Scientist: The target is a DUF946 domain-containing protein from Pseudonocardiaceae, possibly a single domain of it: MSEIQEVRPVEHADLGGEPTLLVGTTSTFKWVWSDSESGSRRDVTIWRPQPTDGYQLVGDYAQGNYNKHPNATAITVKSVNDGNSPHPILMAPQRYVQIWKDKGSRGKHNGAIWFPEPPDGYVSLGYVATKGFSAPKNLNYACIRRDWAREAGVGPSVWSDAKSGADEAVTAYPIIGVSAAFVAQGNYDKWVGTAWQLNLQSAHEPELG

The starting antibody Fv, with heavy (H:) and light (L:) chains each numbered sequentially, is: VH: EVQLVESGGGLIQPGGSLRLSCAASGFTISLHNTSWVRQAPGKGLEWVSVIKRSGDIHYADSVKGRFTISRDNSKNTLYLQMSSLRAEDTAVYYCARLKNSQLLYWGQGTMVTVSS VL: DIQMTQSPFTLSASVGDRVTITCRASQSIDSELNWYQQKPGKAPKLLIYAATVLESGVPSRFSGSESGTDFTLTISSLQPEDFATYYCQQDHDYPWTFGQGTKVEIK

Predicted starting complex, target first:
Amino acid sequence: MSEIQEVRPVEHADLGGEPTLLVGTTSTFKWVWSDSESGSRRDVTIWRPQPTDGYQLVGDYAQGNYNKHPNATAITVKSVNDGNSPHPILMAPQRYVQIWKDKGSRGKHNGAIWFPEPPDGYVSLGYVATKGFSAPKNLNYACIRRDWAREAGVGPSVWSDAKSGADEAVTAYPIIGVSAAFVAQGNYDKWVGTAWQLNLQSAHEPELG
Amino acid sequence: EVQLVESGGGLIQPGGSLRLSCAASGFTISLHNTSWVRQAPGKGLEWVSVIKRSGDIHYADSVKGRFTISRDNSKNTLYLQMSSLRAEDTAVYYCARLKNSQLLYWGQGTMVTVSS
Amino acid sequence: DIQMTQSPFTLSASVGDRVTITCRASQSIDSELNWYQQKPGKAPKLLIYAATVLESGVPSRFSGSESGTDFTLTISSLQPEDFATYYCQQDHDYPWTFGQGTKVEIK
């Protein structure tokens, strides 16, 4: 039996504490979607990281195979001392923009890929997927305030839907520096967008330019 | 910027034929799904046809066998060849570029009138 | 074919009013429902796709909702530029079909 101590919140537990960002990880995932039986040249399974302890999602994991046991570690985030900030470090996306749906593919499962569009002054790290074509609901996704983020590169594509029969094209790329997160674009070309990673030294740089 | 410009509308007698053109700029027509949508005067919108980047084509039942959608990739132009025209084909014809099956970018339309 | 039944056909409203337009699909369409706005003499403009997702640049006073085969477009506080005709459209199955339209007029 796990020992769960009831901890009364310490009044002013954040004495002298400035708003800050904590980075967590999880290796617990739920299956979201796969391109199985599509006939595409490459394989993907998309998994949803399952944060605990008040940590929030920053992207789904695109696994370049159909293994049923993902062997990955996803980044998660949590802010502290930030509840009364007019501009908190973490905010929900203002909406989800559909980058791609697998409509027209021969794949076994309907699915879509979404960009979590951040509010002004924030960025999103990883993209998310859905089973079906409806926008994501209740993800507890966190967009990162711009001063806690910096640009990231992307690695070689992990997947594309080439030869799937889908109406639209998509390619997914892993984000360098954000474990188990990806970005996607609606073509088969080299990545041309902007990807983001955490800037964990922001607390030591109080004025940025 | 994405632009679509329809042309080729006009007055035609029932049973006649007409070809509409839609000149595309700001994107390569062969890489996208494109569609025709029409609107009779004072009436609602009616989807007519789509050609997908794969080359797959679909038509509304009301125009099957009479209308042919096509594109000329070298001219970056979408076409609608209409034949056996009827009075109920009288409409403004729009071309559109799709994004994930949504009709996102529209032209200004060209008027086709089918009348004796 | 999937029929889209839209109501009302005409709606009179004042600036500042909350406006609700409904659309019913004749079968399940897996959220593949779009809303368009059209002003006289102009091409339609996409407002909402996937039943609930606001297109880029569309004001936040517009929203979409769904329940089963019933879909709703809401304008939370009508503005002068919102007097127009609104159409729902399914892109679930061919042929793609539109509702008959709802004209929103000045009261």

Colleague: All structures and binding changes here are computed rather than measured, and reflect how a prediction model rates each variant's interface.

Scientist: What happens with H:R53L, H:K99F and H:N100K?

Colleague: H:Arg53 hydrogen-bonds to the target backbone at Asp167 and Glu168, H:Asn100 bonds to target Gln98, Lys101 and Glu168, and H:Lys99 only grazes the target. The variant ranks far lower than the start, with no reliable placement. Leucine cannot make arginine's side-chain hydrogen bonds, and a lysine near target Lys101 may be repelled.

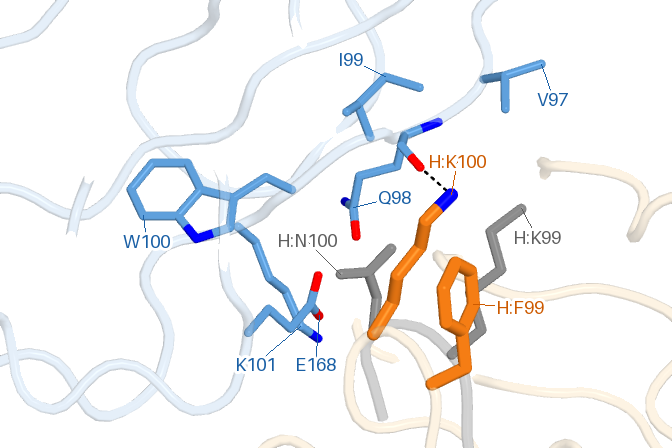
H:N100K and H:K99F beside target Val97 to Lys101 and Glu168, with old side chains gray, new ones orange and target residues blue. Here and below, any dashes link polar atoms that lie close in one sampled model; the text goes by what most predictions agree on, which may be fewer bonds.

Scientist: How about H:Q102R with L:D93K?

Colleague: H:Gln102, in CDR-H3, brushes target Gln98, while L:Asp93 has no steady contact. Predicted affinity rises, making this the reference. The new residues touch no more than the old, though H:Asn100 gains a hydrogen bond to the target's Ile99 backbone and H:Asn33 loses one to target Glu168. Added positive charge may help, but the contacts give no clear explanation.

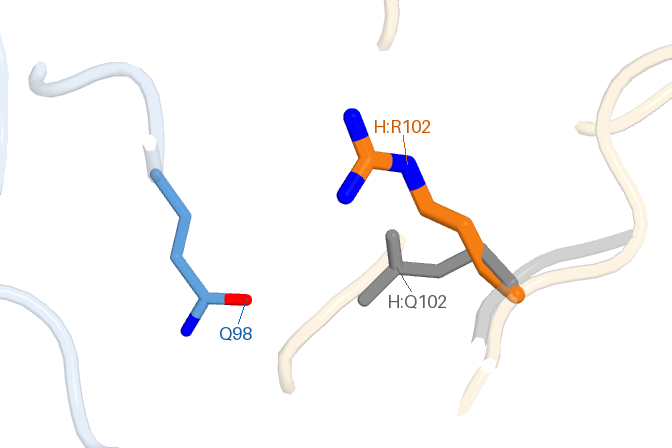
H:Q102R beside target Gln98.

Scientist: And L:Y49H with L:D91N?

Colleague: Framework residue L:Tyr49 lies against target Gln98 and bonds to its backbone, and L:Asp91 forms a salt bridge with target Lys101. This pair underperforms heavily in silico and yields no dependable complex. Histidine may lack tyrosine's reach, and asparagine has no charge to offer the lysine.

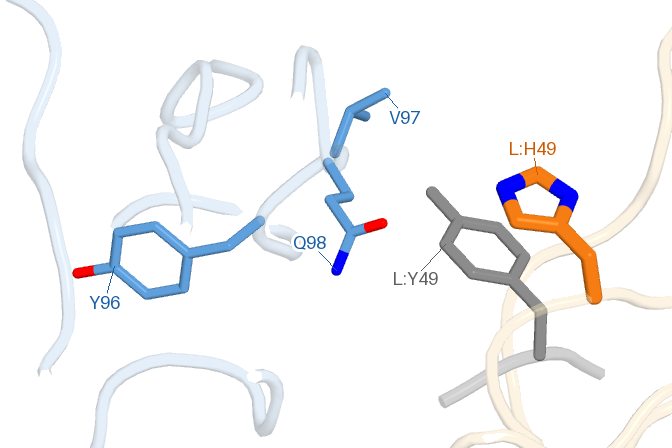
L:Y49H beside target Tyr96, Val97 and Gln98.

Scientist: What do L:D30N, L:S56D and L:H92G do?

Colleague: L:Asp30 skims the target loops around Asn110 and Phe133, L:Ser56 grazes target Arg95, and the L:His92 backbone bonds to target Lys103. The variant ranks lower. Glycine keeps that backbone bond, and L:Asn30 brushes only Phe133. L:Asp56 forms a salt bridge with Arg95 but sits near target Glu117, so repulsion may offset the gain.

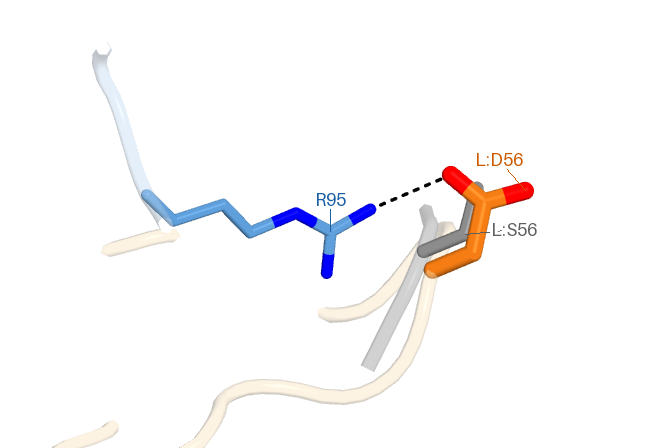
L:S56D beside target Arg95.

Scientist: Suppose the replacements are L:E32W, L:V53L and L:L54D.

Colleague: L:Glu32, in CDR-L1, pairs with target Lys101 and Lys103 and rests against Phe133. L:Val53 lightly touches target Trp114, and the L:Leu54 backbone bonds to target Arg95. Predicted affinity falls sharply, and the binding mode is uncertain. Losing the acid between the lysines is a plausible cause, though it is not tested alone.

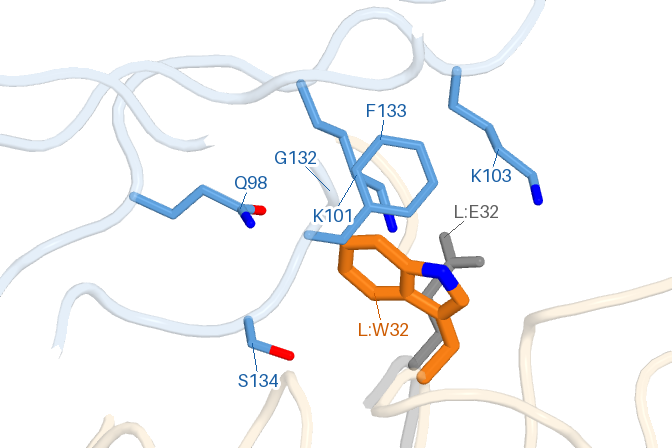
L:E32W laid onto the reference pose, beside target Lys101, Lys103 and Phe133.

Scientist: What about H:R53K, L:E32V and L:Y49F?

Colleague: H:Arg53, in CDR-H2, bonds to the target backbone from Ala166 to Glu168. L:Glu32 holds the target's lysines, and L:Tyr49 its Gln98. The combination ranks far lower, without a convincing pose. Lysine keeps the charge but lacks arginine's spread of hydrogen-bond donors, valine removes the acid, and phenylalanine drops the hydroxyl. Any of these could matter.

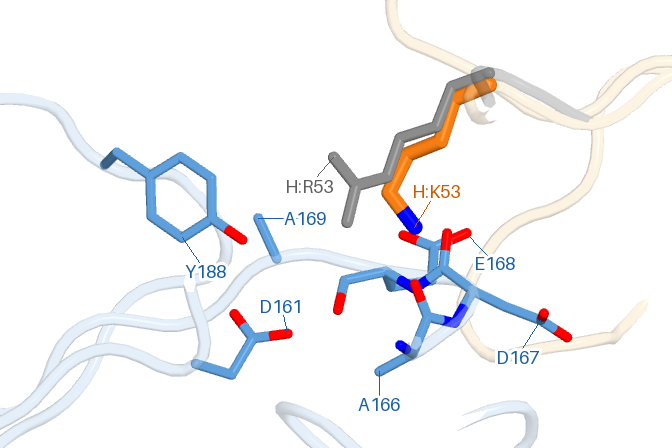
H:R53K laid onto the reference pose, beside target Asp161, Ala166 to Ala169 and Tyr188.

Scientist: How do H:K99Y, H:R102S and L:E55W fare?

Colleague: The original contacts are all light: H:Lys99 with target Ile99 and Glu168, H:Arg102 with target Gln98, and L:Glu55 with target Arg95. In silico, the variant underperforms by a wide margin. H:Tyr99 bonds to the Gln98 backbone, but the serine and tryptophan make no steady contact, and L:Leu54 loses its bond to Arg95. Loosening along this target strand may contribute.

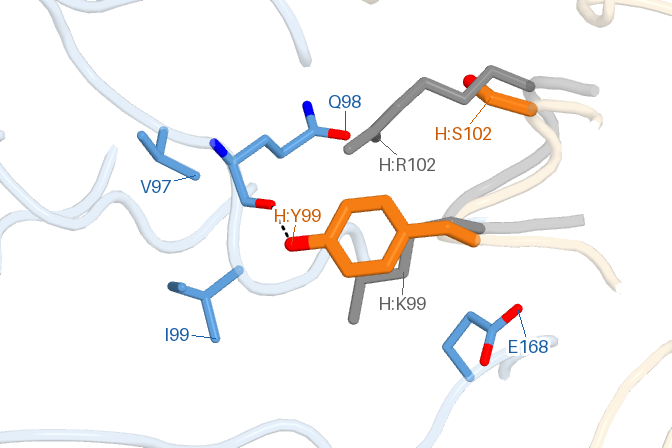
H:K99Y and H:R102S beside target Val97, Gln98, Ile99 and Glu168.

Scientist: And L:D30Y, L:S31N and L:L54W?

Colleague: L:Asp30 grazes target Phe133 and its neighbors, L:Ser31 hydrogen-bonds to target Ser134, and L:Leu54 meets target Arg95 through its backbone. Predicted affinity falls steeply, with no trustworthy placement. All the new side chains are larger, so crowding is possible.

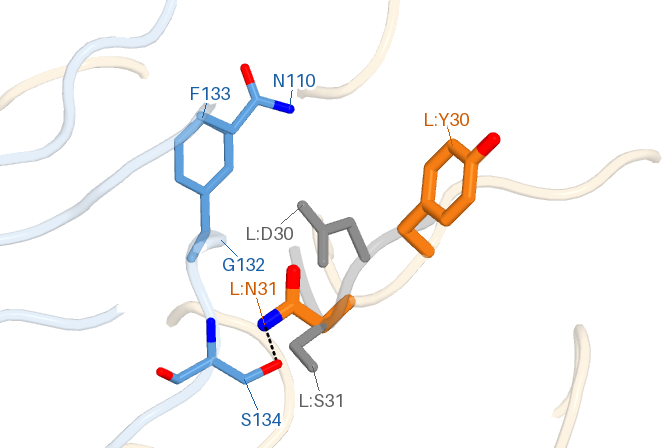
L:S31N and L:D30Y beside target Asn110, Gly132, Phe133 and Ser134.

Scientist: What comes of H:N33S, H:K99F and L:L33F?

Colleague: H:Asn33 brushes target Asp167 and Glu168, H:Lys99 brushes target Ile99 and Glu168, and L:Leu33 has no steady contact. This variant outperforms the reference in silico and replaces it. The new residues make light contact at most, and L:Asp91 loses its salt bridge, so the contacts do not explain the gain. H:Phe99 is evidently tolerated here, which points toward its companions as the trouble in the first variant.

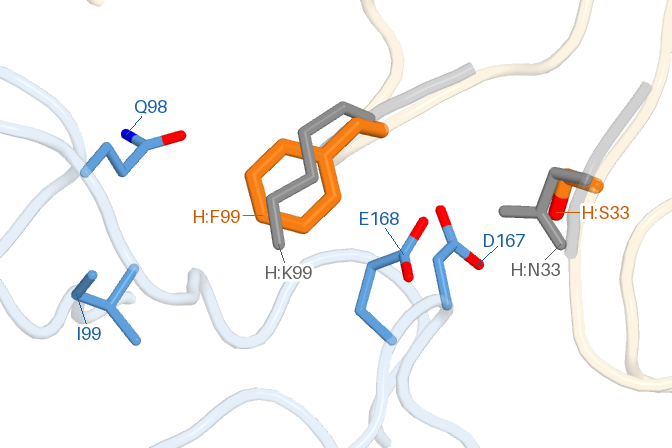
H:K99F and H:N33S beside target Gln98, Ile99, Asp167 and Glu168.

Scientist: Where do H:R102Y, L:S31A and L:T52V lead?

Colleague: H:Arg102 now hydrogen-bonds to target Gln98, L:Ser31 bonds to target Ser134, and L:Thr52 grazes target Ala135. The result ranks lower. Alanine still rests on Ser134 and valine still grazes Ala135, but the hydrogen bonds from H:Arg102 and L:Ser31 are gone, which may account for the drop. H:Asn100 also shifts a bond from the target's Ile99 backbone to that of Gln98.

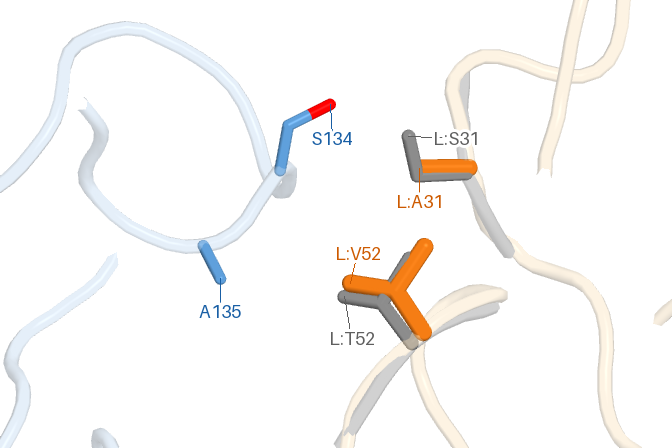
L:S31A and L:T52V beside target Ser134 and Ala135.

Scientist: What does L:W96Y do alone?

Colleague: L:Trp96, in CDR-L3, has no steady target contact. Predicted affinity rises, and this becomes the reference. The tyrosine only brushes target Lys103, but H:Ser101 gains a hydrogen bond to target Lys101 and L:Asp91 recovers its salt bridge there. The smaller ring may let these neighbors settle around the lysine.

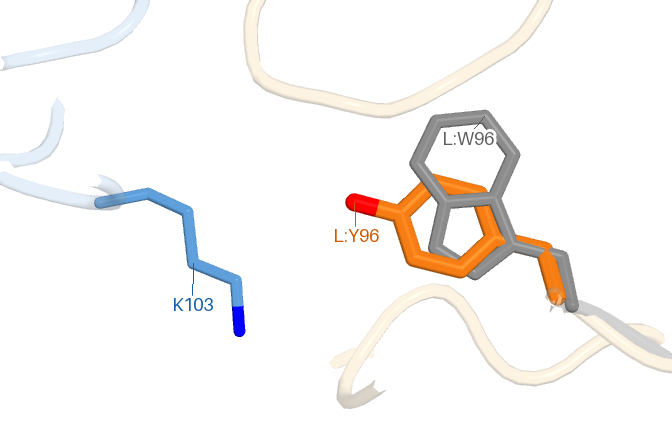
L:W96Y beside target Lys103.

Scientist: And L:Y49I, L:K93N and L:Y96F together?

Colleague: L:Tyr49 bonds to and lies against target Gln98, while L:Lys93 and L:Tyr96 graze target Lys103. The variant ranks much lower. Isoleucine keeps only a faint contact with Gln98, the other two slip away from Lys103, and H:Arg102 ends up near the like charge of target Lys101. Losing the L:Tyr49 hydroxyl may matter, since every variant without it ranks far lower, though always alongside other replacements.

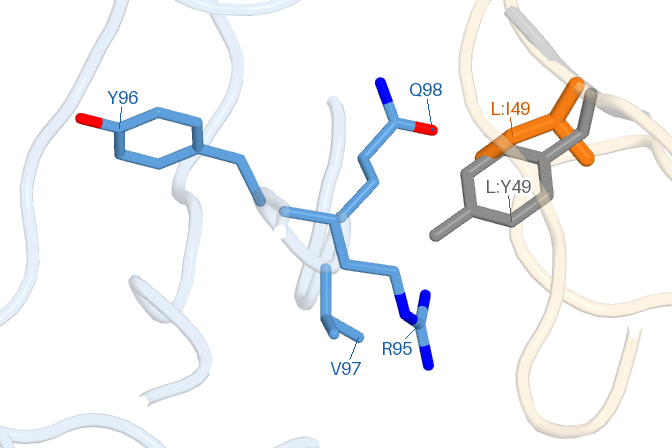
L:Y49I beside target Arg95 to Gln98.

Scientist: What about just H:S101D?

Colleague: H:Ser101, in CDR-H3, hydrogen-bonds to target Lys101. There is a large fall in predicted affinity. The aspartate forms a salt bridge with that lysine, but also lies close to target Asp167. H:Arg53 loses its packing on Asp167 and a salt bridge with target Asp161, and L:Asp30 its packing on target Phe133. Repulsion probably disturbs the acidic loop, costing more than the new bridge earns.

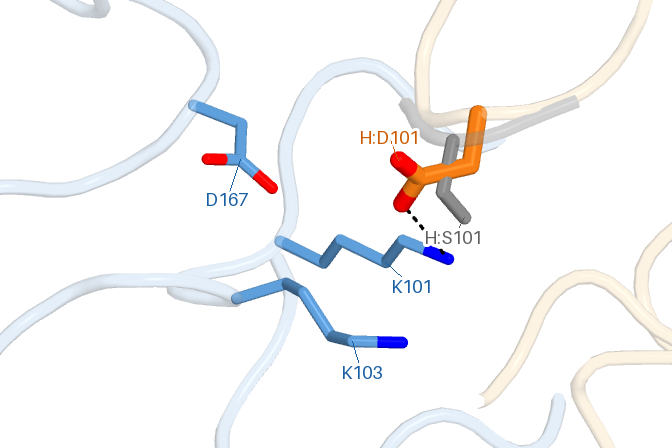
H:S101D beside target Lys101, Lys103 and Asp167.

Scientist: How do H:N100V, H:S101V and L:A50T compare?

Colleague: H:Asn100 bonds to target Ile99, Lys101 and Glu168 and rests on Trp100. H:Ser101 bonds to target Lys101, and L:Ala50 skims target Gln98, Trp114 and Phe133. The variant underperforms severely in silico, leaving its placement unresolved. Valine side chains cannot hydrogen-bond, and their branching may fit this polar site poorly.

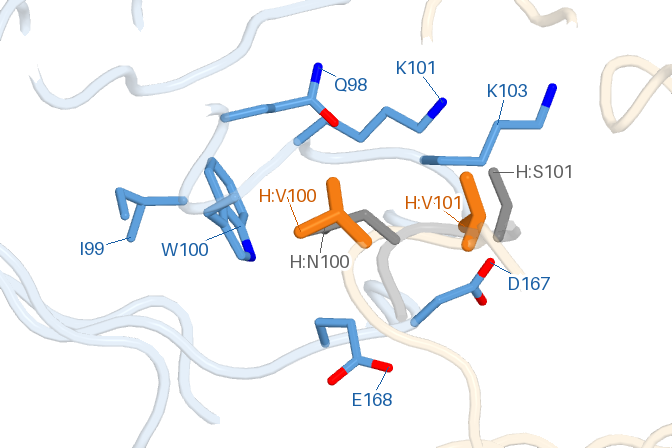
H:N100V and H:S101V beside target Gln98 to Lys101, Lys103, Asp167 and Glu168.

Scientist: And H:R102F, L:F33L and L:K93D?

Colleague: H:Arg102 bonds to target Gln98, L:Phe33 has no steady contact, and L:Lys93 grazes target Lys103. This ranks far below the reference. H:Phe102 merely brushes Gln98 and Lys101, and the restored light-chain residues make no steady contact. H:Arg53 gains a bond to target Tyr188, while L:Asp30 loses its packing on target Phe133. The missing Gln98 bond and reduced positive charge may both contribute.

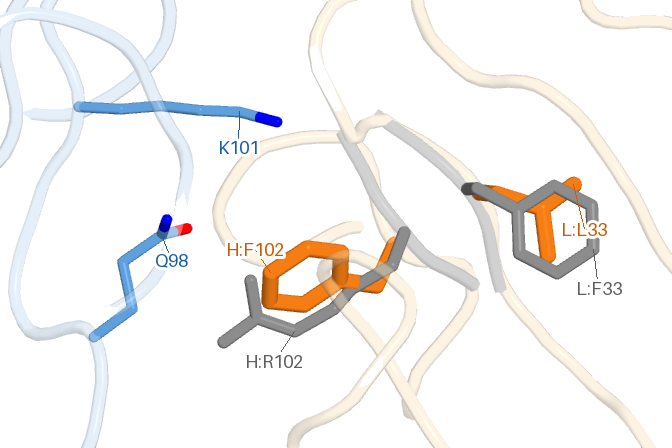
H:R102F and L:F33L, with target Gln98 and Lys101.

Scientist: Which design is best overall?

Colleague: The reference carrying H:N33S, H:K99F, H:Q102R, L:L33F, L:D93K and L:W96Y ranks far higher than the start, with a confidently predicted interface: VH: EVQLVESGGGLIQPGGSLRLSCAASGFTISLHSTSWVRQAPGKGLEWVSVIKRSGDIHYADSVKGRFTISRDNSKNTLYLQMSSLRAEDTAVYYCARLFNSRLLYWGQGTMVTVSS VL: DIQMTQSPFTLSASVGDRVTITCRASQSIDSEFNWYQQKPGKAPKLLIYAATVLESGVPSRFSGSESGTDFTLTISSLQPEDFATYYCQQDHKYPYTFGQGTKVEIK

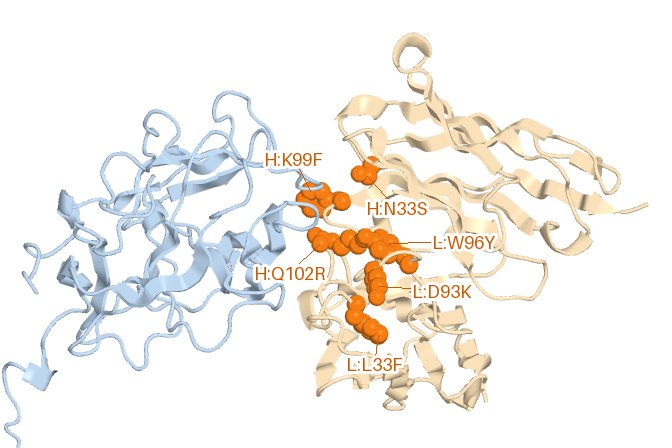
The final complex, with the target pale blue, the binder pale orange and side chains that differ from the start as orange spheres.

Scientist: So what does this target want from a binder?

Colleague: The predictions favor matching its neighboring charged patches. Its acidic loop takes H:Lys52 at Asp167 and H:Arg53, which reaches Asp161 and the backbone from Ala166 to Glu168. Its Lys101 takes the acids L:Glu32 and L:Asp91, with L:Glu32 also reaching Lys103. Between the patches, small neutral polar side chains are favored, namely H:Asn100 and H:Ser101.

Target Gln98 suits hydrogen-bond donors with reach, L:Tyr49 and H:Arg102, and target Ser134 suits the small hydroxyl of L:Ser31. Many of these preferences rest on combined replacements, so their individual weights are uncertain.

The predicted gains come from positions with little initial contact, most clearly tyrosine in place of L:Trp96. The predictions argue against trading the polar anchors for hydrophobic residues, and against adding an acid for a salt bridge where a target acid lies next door.